User: What is the target here? I have its sequence and that of a starting nanobody.

Target: MQADAVLDARGLLCPMPIVKLSQKIKTMDSGQVLEVQADDKGAAVDIPAWCQKTGNIYLGSEAGSNYTSYYVKKS

Starting nanobody: QLQLVESGGGLVQAGGSMRLSCAASRNVSDDMIGWHRQAPGKQRELVAKIILNYIYAADSVKGRFTISRDNTKNTVYLQMNSLKVEDTAVYYCAAFDFDTETWYWGQGTQVTVSS

The two are predicted to dock like this:
């Protein structure tokens, strides 16, 4: 899946991927897609929940060998 | 501000069950809230958490521990079944408020599982 920006949140533990996601998405325009790269197992729950809470759109994830890419569309 | 008060800990035999409660001073349905534990000489670890309708449990407790929330009582529960000696730890209720980026921790409750 293509993204307009990438946030490297690998090596960060809960809640830091979400904190960084929240900060990064403020710099983006409505409709843009952010790829969040995270290896914290809790991110699979945290990122969709954060999207639901904030009204942003969770597009899904792509699992890699060492981390997962999560895709979020700014509303 | 958010205050968290744990209760329900104590001594239990292996194979037994115990339910921990965490009373919050306000509604926490929008917070990440859950349970961490710290055994003697070990690092504190996440056990289970809930945010909105999403639930996470650590692999070491899946199938044995269930987290739930009662929004009418602002209370989060940890139902612990099939307890093992290695579950012995101080269990902490913790919440993260995404809006203020602030952690809140309870005082902890001791759970001791005897063989």
């Amino acid at each position: 899946m293509q993204a307009d920006a990438v946030l490297d949140a690998r090596g960060l533990l809960c809640p830091m991927p979400i904190v960084k996601l929240s900060q990064k998405i403020k710099t983006m325009d409505s409709g843009q897609v952010l790829e969040v790269q995270a290896d914290d197992k809790g991110a699979a729950v945290d990122i969709p929940a954060w999207c639901q809470k904030t009204g942003n759109i969770y597009l899904g994830s792509e699992a890699g060998s060492n981390y997962t890419s999560y895709y979020v569309k700014k509303s | 501000q958010l205050q968290l008060v744990e209760s329900g800990g104590g001594l239990v035999q292996a194979g037994g069950s115990m339910r921990l409660s965490c009373a919050a001073s306000r509604n926490v349905s929008d917070d990440m809230i859950g349970w961490h534990r710290q055994a003697p000489g070990k690092q504190r670890e996440l056990v289970a958490k809930i945010i909105l309708n999403y639930i996470y449990a650590a692999d070491s407790v899946k199938g044995r521990f269930t987290i739930s929330r009662d929004n009418t009582k602002n209370t989060v529960y940890l139902q612990m079944n099939s307890l093992k000696v290695e579950d012995t730890a101080v269990y902490y209720c913790a919440a993260f408020d995404f809006d203020t980026e602030t952690w809140y921790w309870g005082q902890g409750t001791q759970v001791t599982v005897s063989s």

Model: The target is TusA, a small sulfurtransferase. Its site combines a hydrophobic patch (Cys14, Pro15, Ile18, Val19) with a mostly helical stretch from Asp40 to Lys53, where charges flank nonpolar residues. The nanobody's CDR2 lies along that helix, while CDR1 and CDR3 reach the patch. Numbering is sequential along each chain, not by an antibody scheme. All structures and binding effects here are predictions, not experimental findings.

User: Is D30T+I51F expected to keep, gain or lose binding?

Model: It is likely to gain, so this mutant becomes the reference, the best design so far, on which further mutations are made. Binder Ile51 rests against target Ala49, whereas Phe51 also reaches Trp50 and Lys53. Binder Asp30 only grazes Lys53, but Thr30 hydrogen-bonds to it, although binder Asp99 loses its salt bridge to that lysine. The ring plausibly covers the helix better, but either mutation could be responsible.

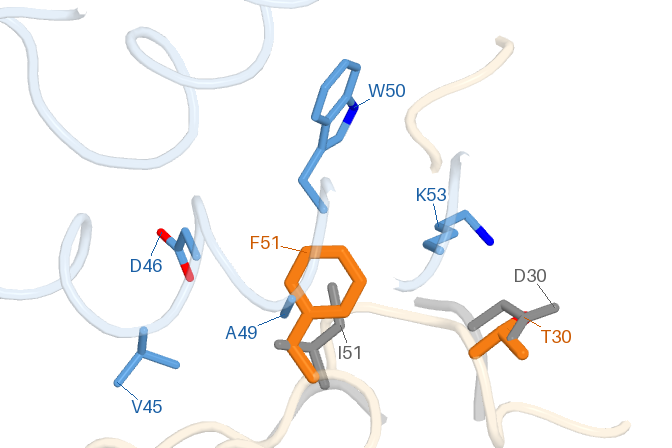
D30T+I51F beside target Ala49, Trp50 and Lys53, with old side chains gray, new ones orange and target residues blue. Throughout, dashed lines are the polar contacts of just the one model drawn; the text follows the consensus of the predictions, so the two can differ.

User: Does M32V+I55V bind less or more avidly than the reference?

Model: Less avidly, by prediction. Binder Met32 lies against target Cys14 and Asp46, which the shorter valine hardly reaches. Binder position 55 only brushes target Val45 either way, so lost reach at 32 is the likelier cause.

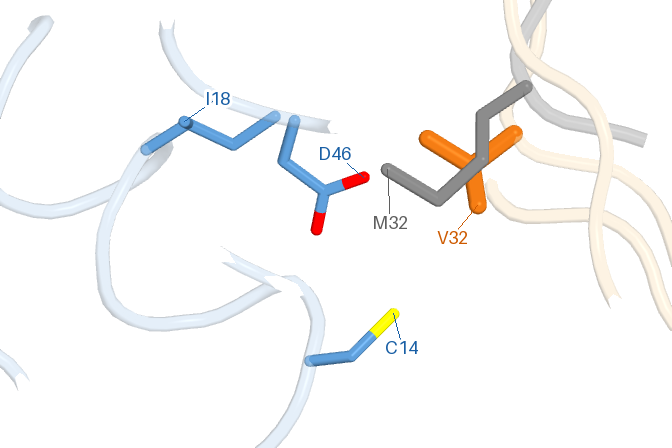
M32V with target Cys14, Ile18 and Asp46.

User: Is M32N+N53E a gain or a loss for binding?

Model: A predicted loss. Binder Asn32 trades methionine's packing for a hydrogen bond to target Asp46, and binder position 53, previously without a stable partner, hydrogen-bonds to target Gln52. Polar groups must shed water to pair, so these bonds may not repay the lost nonpolar contact.

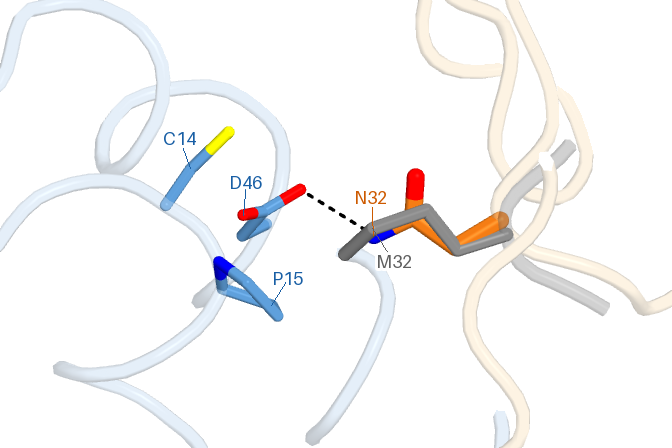
M32N with target Cys14, Pro15 and Asp46.

User: I55T+F98V: keep or toss?

Model: Keep; predicted binding improves, and this becomes the reference. Binder Phe98 contacts target Ile18, whereas Val98 meets Lys53. Binder Asp99 regains its salt bridge to that lysine, and binder Phe51 picks up target Asp46. The smaller residue may let CDR3 settle toward the helix. Binder Thr55 stays peripheral, though its contribution cannot be separated.

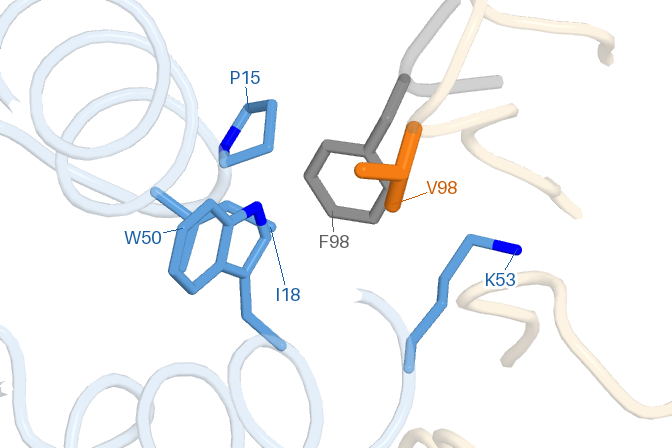
F98V with target Pro15, Ile18, Trp50 and Lys53.

User: Does N53D+Y54R bring stronger binding than the reference?

Model: No, computed binding is about the same, so the reference stands. Binder Arg54 covers target Val45, Pro48 and Ala49 as tyrosine does, presumably using its aliphatic stem. Binder position 53 only skims target Gln52 before and after.

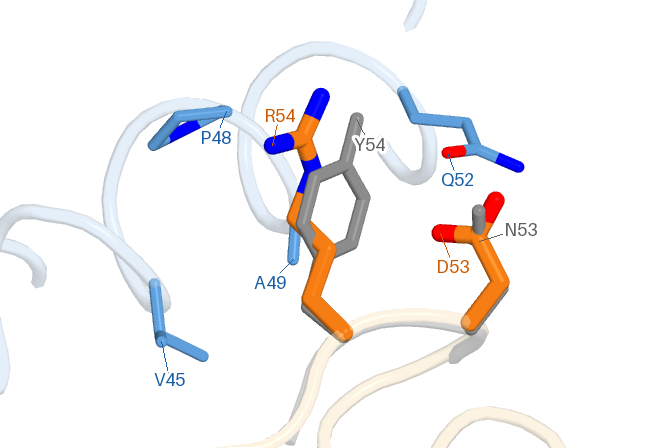
N53D+Y54R with target Val45, Pro48, Ala49 and Gln52.

User: Should I expect F51V+D99S to keep, gain or lose binding?

Model: It is expected to lose a great deal. Of binder Phe51's contacts with target Asp46, Ala49, Trp50 and Lys53, valine retains only Ala49. Lys53 also loses its salt bridge with binder position 99 and its hydrogen bond with binder Thr30. Both mutations plausibly loosen the hold on this end of the helix.

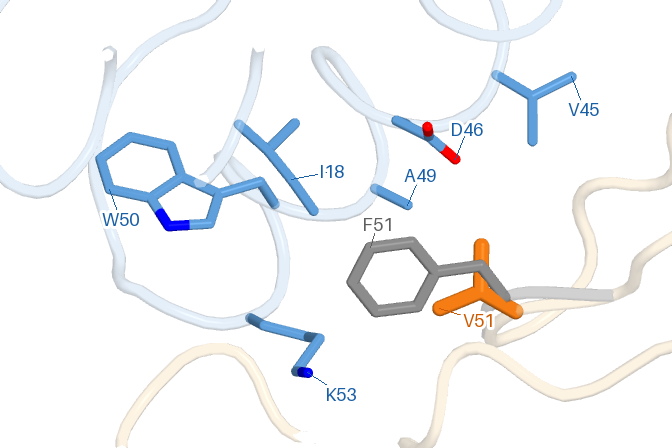
F51V with target Asp46, Ala49, Trp50 and Lys53.

User: Is F96I+E101I a less or more avid binder than the reference?

Model: Less avid, as modelled. Binder Phe96 spans target Pro15 and Val19, but isoleucine reaches only Pro15. Binder Ile101 touches Val19 as glutamate does, which suggests that the missing ring matters more.

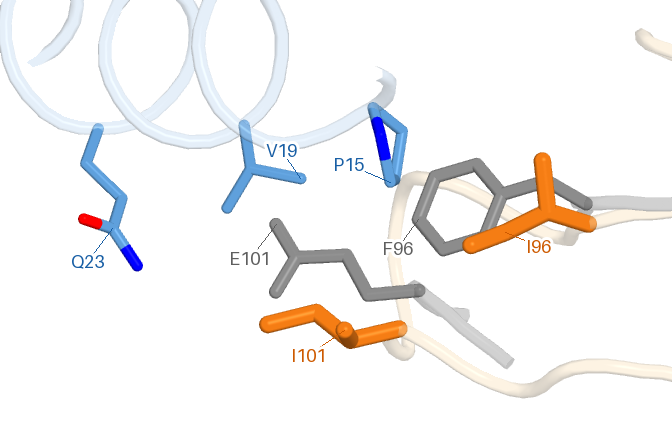
F96I+E101I with target Pro15, Val19 and Gln23.

User: Would you call F96Y+D99E a gain or a loss?

Model: A large predicted loss. Binder Tyr96 keeps target Pro15 and Val19 and adds Ile18, while binder Glu99 touches target Lys53 without aspartate's salt bridge. Binder Glu101 also leaves Val19. The cost could come from a hydroxyl on a hydrophobic patch, the broken charge pair, or both.

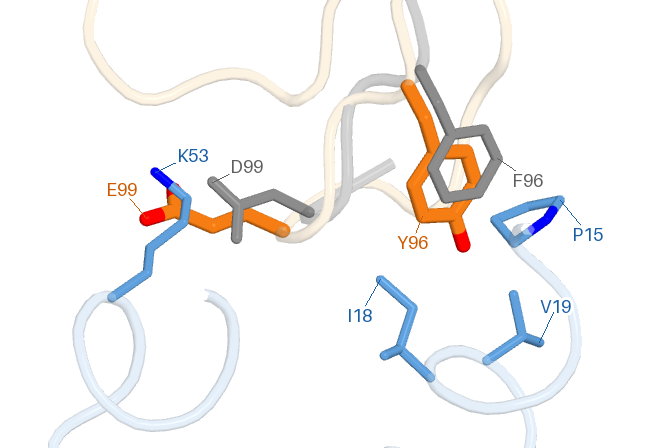
F96Y+D99E with target Pro15, Ile18, Val19 and Lys53.

User: M32Q+N53Y: keep or toss, binding-wise?

Model: Toss; computed binding is far worse. In the reference, binder Met32 nestles among target Cys14, Pro15, Ile18 and Asp46. Glutamine replaces that with a hydrogen bond to Asp46, and binder Val98 and Asp99 lose their hold on target Lys53. Binder Tyr53, like asparagine, scarcely meets target Gln52, so a polar amide at 32 again looks unsuitable.

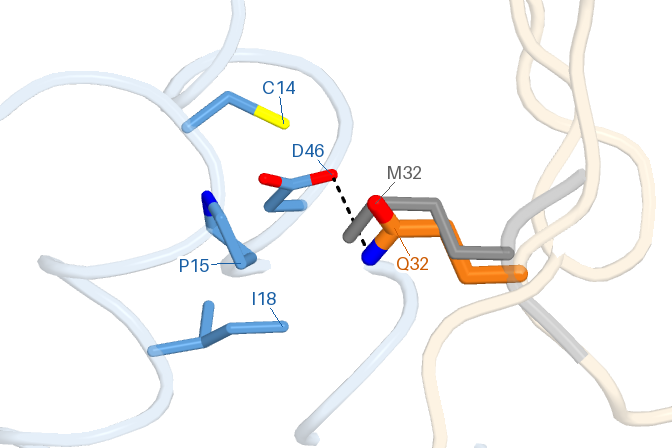
M32Q with target Cys14, Pro15, Ile18 and Asp46.

User: Does K49R+F51E strengthen binding?

Model: No, predicted binding weakens sharply. Binder Arg49 preserves lysine's contact with target Cys14 and salt bridge to Asp46. Binder Glu51 keeps target Ala49 and forms a salt bridge with Lys53, but gives up the ring's broad packing, including Trp50. A charge pair apparently cannot replace that cover, especially near the target's acidic Asp46.

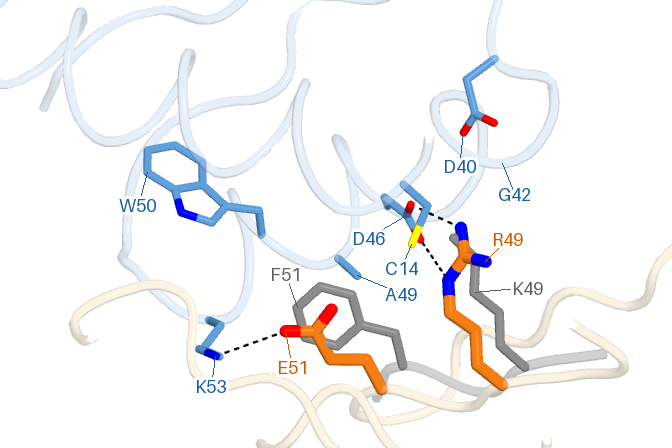
K49R+F51E with target Cys14, Asp46, Ala49, Trp50 and Lys53.

User: Is F96W+W103V likely to keep, gain or lose binding?

Model: It is predicted to lose heavily. Binder Trp96 adds target Ile18 and Trp50 to phenylalanine's contacts, but binder Val103 nearly lets go of target Pro15, which Trp103 covers. Proline packs well against aromatic rings, so that loss may be costly. The bulkier Trp96 may also displace its neighbours, since binder Glu101 leaves target Val19.

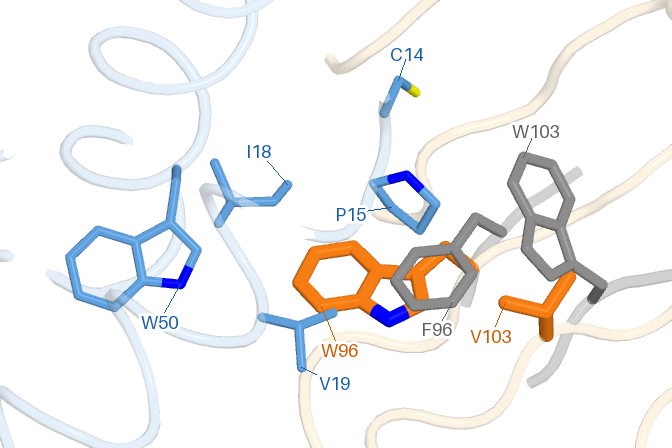
F96W+W103V with target Pro15, Ile18, Val19 and Trp50.

User: Does M32L+I33V bind less or more avidly?

Model: More avidly, by prediction, making it the new reference. The contacts do not readily explain why. Binder Leu32 keeps only target Cys14 of methionine's partners, and binder position 33 has no lasting contact either way. Binder Lys49 gains a hydrogen bond to the backbone of target Gly42, while binder Thr30 loses its bond to target Lys53. Leucine may help by staying nonpolar while being less flexible than methionine.

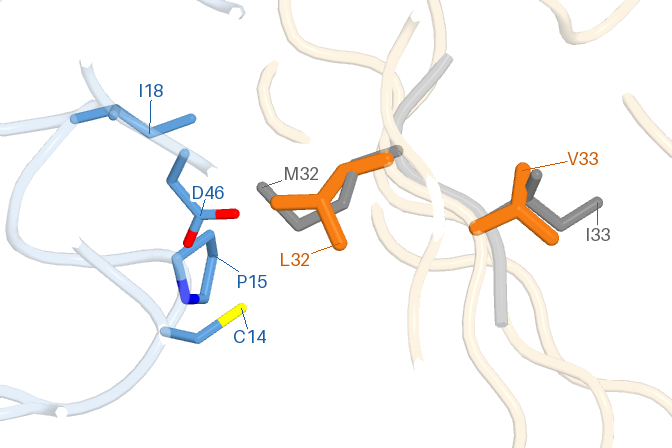
M32L+I33V with target Cys14, Pro15, Ile18 and Asp46.

User: In your view, is N53D+Y56D a gain or a loss?

Model: A loss, as modelled. Binder Tyr56 lies across target Lys41, Gly42 and Val45, whereas aspartate retains only Val45. Binder position 53 gives up just a glancing touch with target Gln52, and N53D is tolerated alongside Y54R, so removing the ring is the likelier cause.

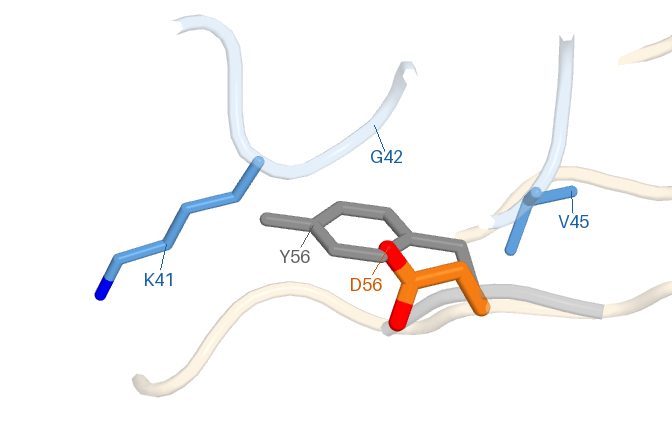
Y56D with target Lys41, Gly42 and Val45.

User: Keep or toss F51L+T55I?

Model: Toss; expected binding falls steeply. Binder Leu51 holds target Ala49 but loses Trp50 and Lys53, and neighbouring binder Leu52 and Tyr54 also shed helix contacts. Binder position 55 still only brushes target Val45. Hydrophobicity at 51 seems insufficient without the ring's reach and shape.

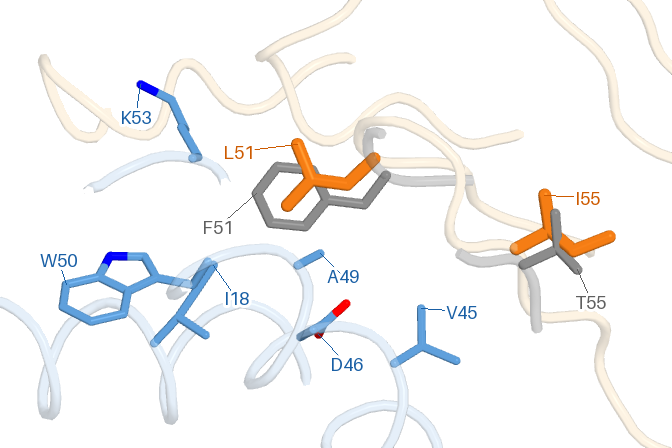
F51L+T55I with target Val45, Ala49, Trp50 and Lys53.

User: Does Y54F+T100I give stronger binding?

Model: No, predicted binding roughly matches the reference, which stays. Binder Phe54 covers target Val45, Pro48 and Ala49 just as tyrosine does, suggesting that the hydroxyl is dispensable. Neither residue at binder position 100 engages the target consistently.

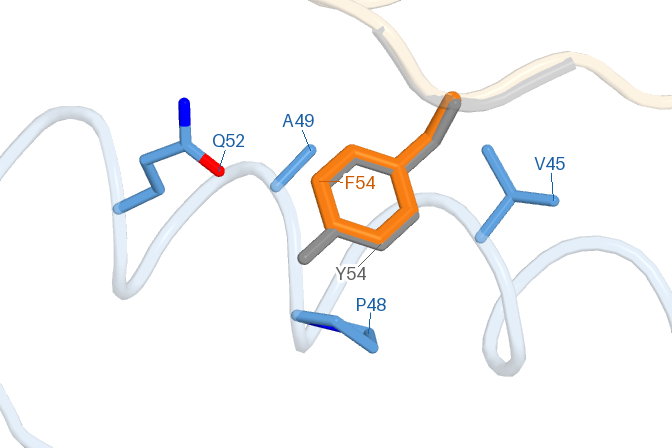
Y54F with target Val45, Pro48, Ala49 and Gln52.

User: Would T30P+F51Y keep, gain or lose binding?

Model: It is expected to lose by a wide margin. Binder Pro30 swaps threonine's packing against target Lys53 for a backbone hydrogen bond, and binder Val98 leaves that lysine. Binder Tyr51 keeps phenylalanine's contacts and adds target Ile18 and Asp46. The contacts alone do not explain such a drop, but burying a hydroxyl or constraining CDR1 with proline might.

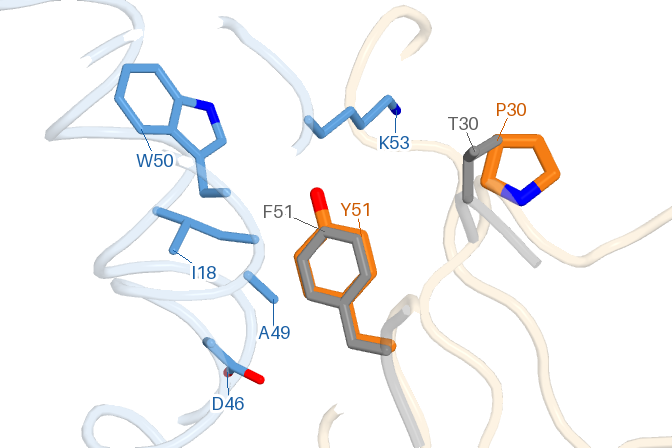
T30P+F51Y with target Ile18, Asp46, Ala49, Trp50 and Lys53.

User: Does T30D+Y54R bind less or more avidly than the reference?

Model: Less avidly, as computed. Binder Thr30 rests on target Lys53, which aspartate hardly touches despite its opposite charge. Binder Arg54 again preserves the contacts with target Val45, Pro48 and Ala49. Since Y54R is tolerated alongside N53D, suspicion falls on T30D.

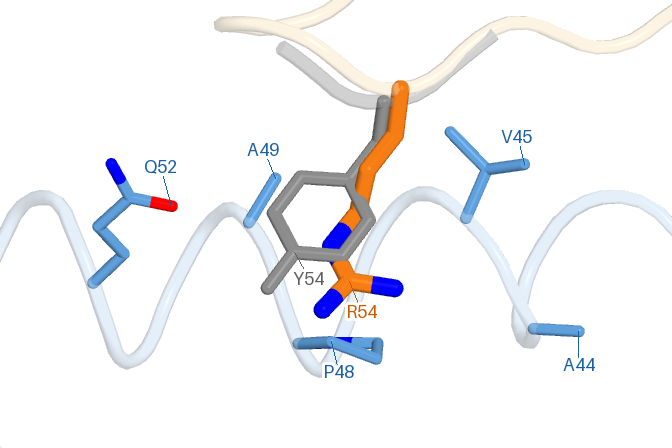
Y54R with target Val45, Pro48, Ala49 and Gln52.

User: Which design comes out best overall?

Model: The one carrying D30T+M32L+I33V+I51F+I55T+F98V. Its predicted binding is far better than the starting nanobody's, and its interface is modelled with confidence.

Final nanobody: QLQLVESGGGLVQAGGSMRLSCAASRNVSTDLVGWHRQAPGKQRELVAKIFLNYTYAADSVKGRFTISRDNTKNTVYLQMNSLKVEDTAVYYCAAFDVDTETWYWGQGTQVTVSS

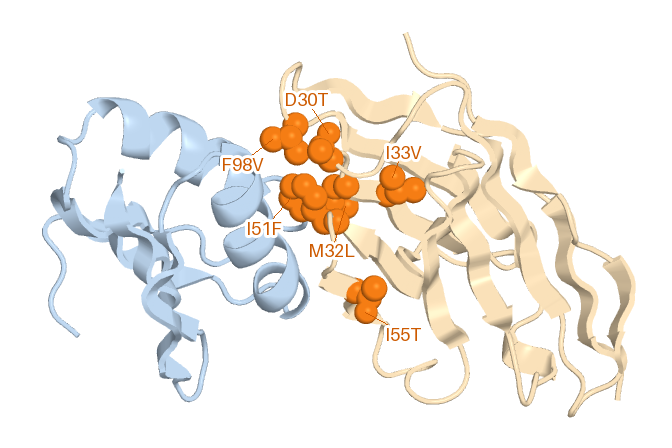
The whole final complex, with the target pale blue, the binder pale orange and side chains that differ from the start as orange spheres.

User: What does this target want from a binder?

Model: The mutations come in pairs, so preferences at single positions are inferences. Along the helix, the predictions favor phenylalanine at binder position 51, covering target Ala49, Trp50 and Lys53. They also favor surrounding that lysine with binder Thr30, Val98 and a salt-bridging Asp99, and keeping binder Tyr56 over target Lys41, Gly42 and Val45. Binder position 54 is more permissive, accepting tyrosine, phenylalanine or arginine. Binder Lys49 and Asp59 pair with target Asp46 and Lys41, and binder Leu52 lies on the helix, though no mutant isolates their worth.

On the hydrophobic patch, the predictions favor binder Leu32 against target Cys14, binder Phe96 across target Pro15 and Val19, and binder Trp103 on that same proline.

In the binder, they argue against short or polar residues at 32, aspartate at 30 or 56, breaking the salt bridge at 99, and replacing the phenylalanine at 51 or 96, even with tyrosine. Well-fitted nonpolar packing generally fares better in these predictions than extra bulk or a new polar bond gained at its expense.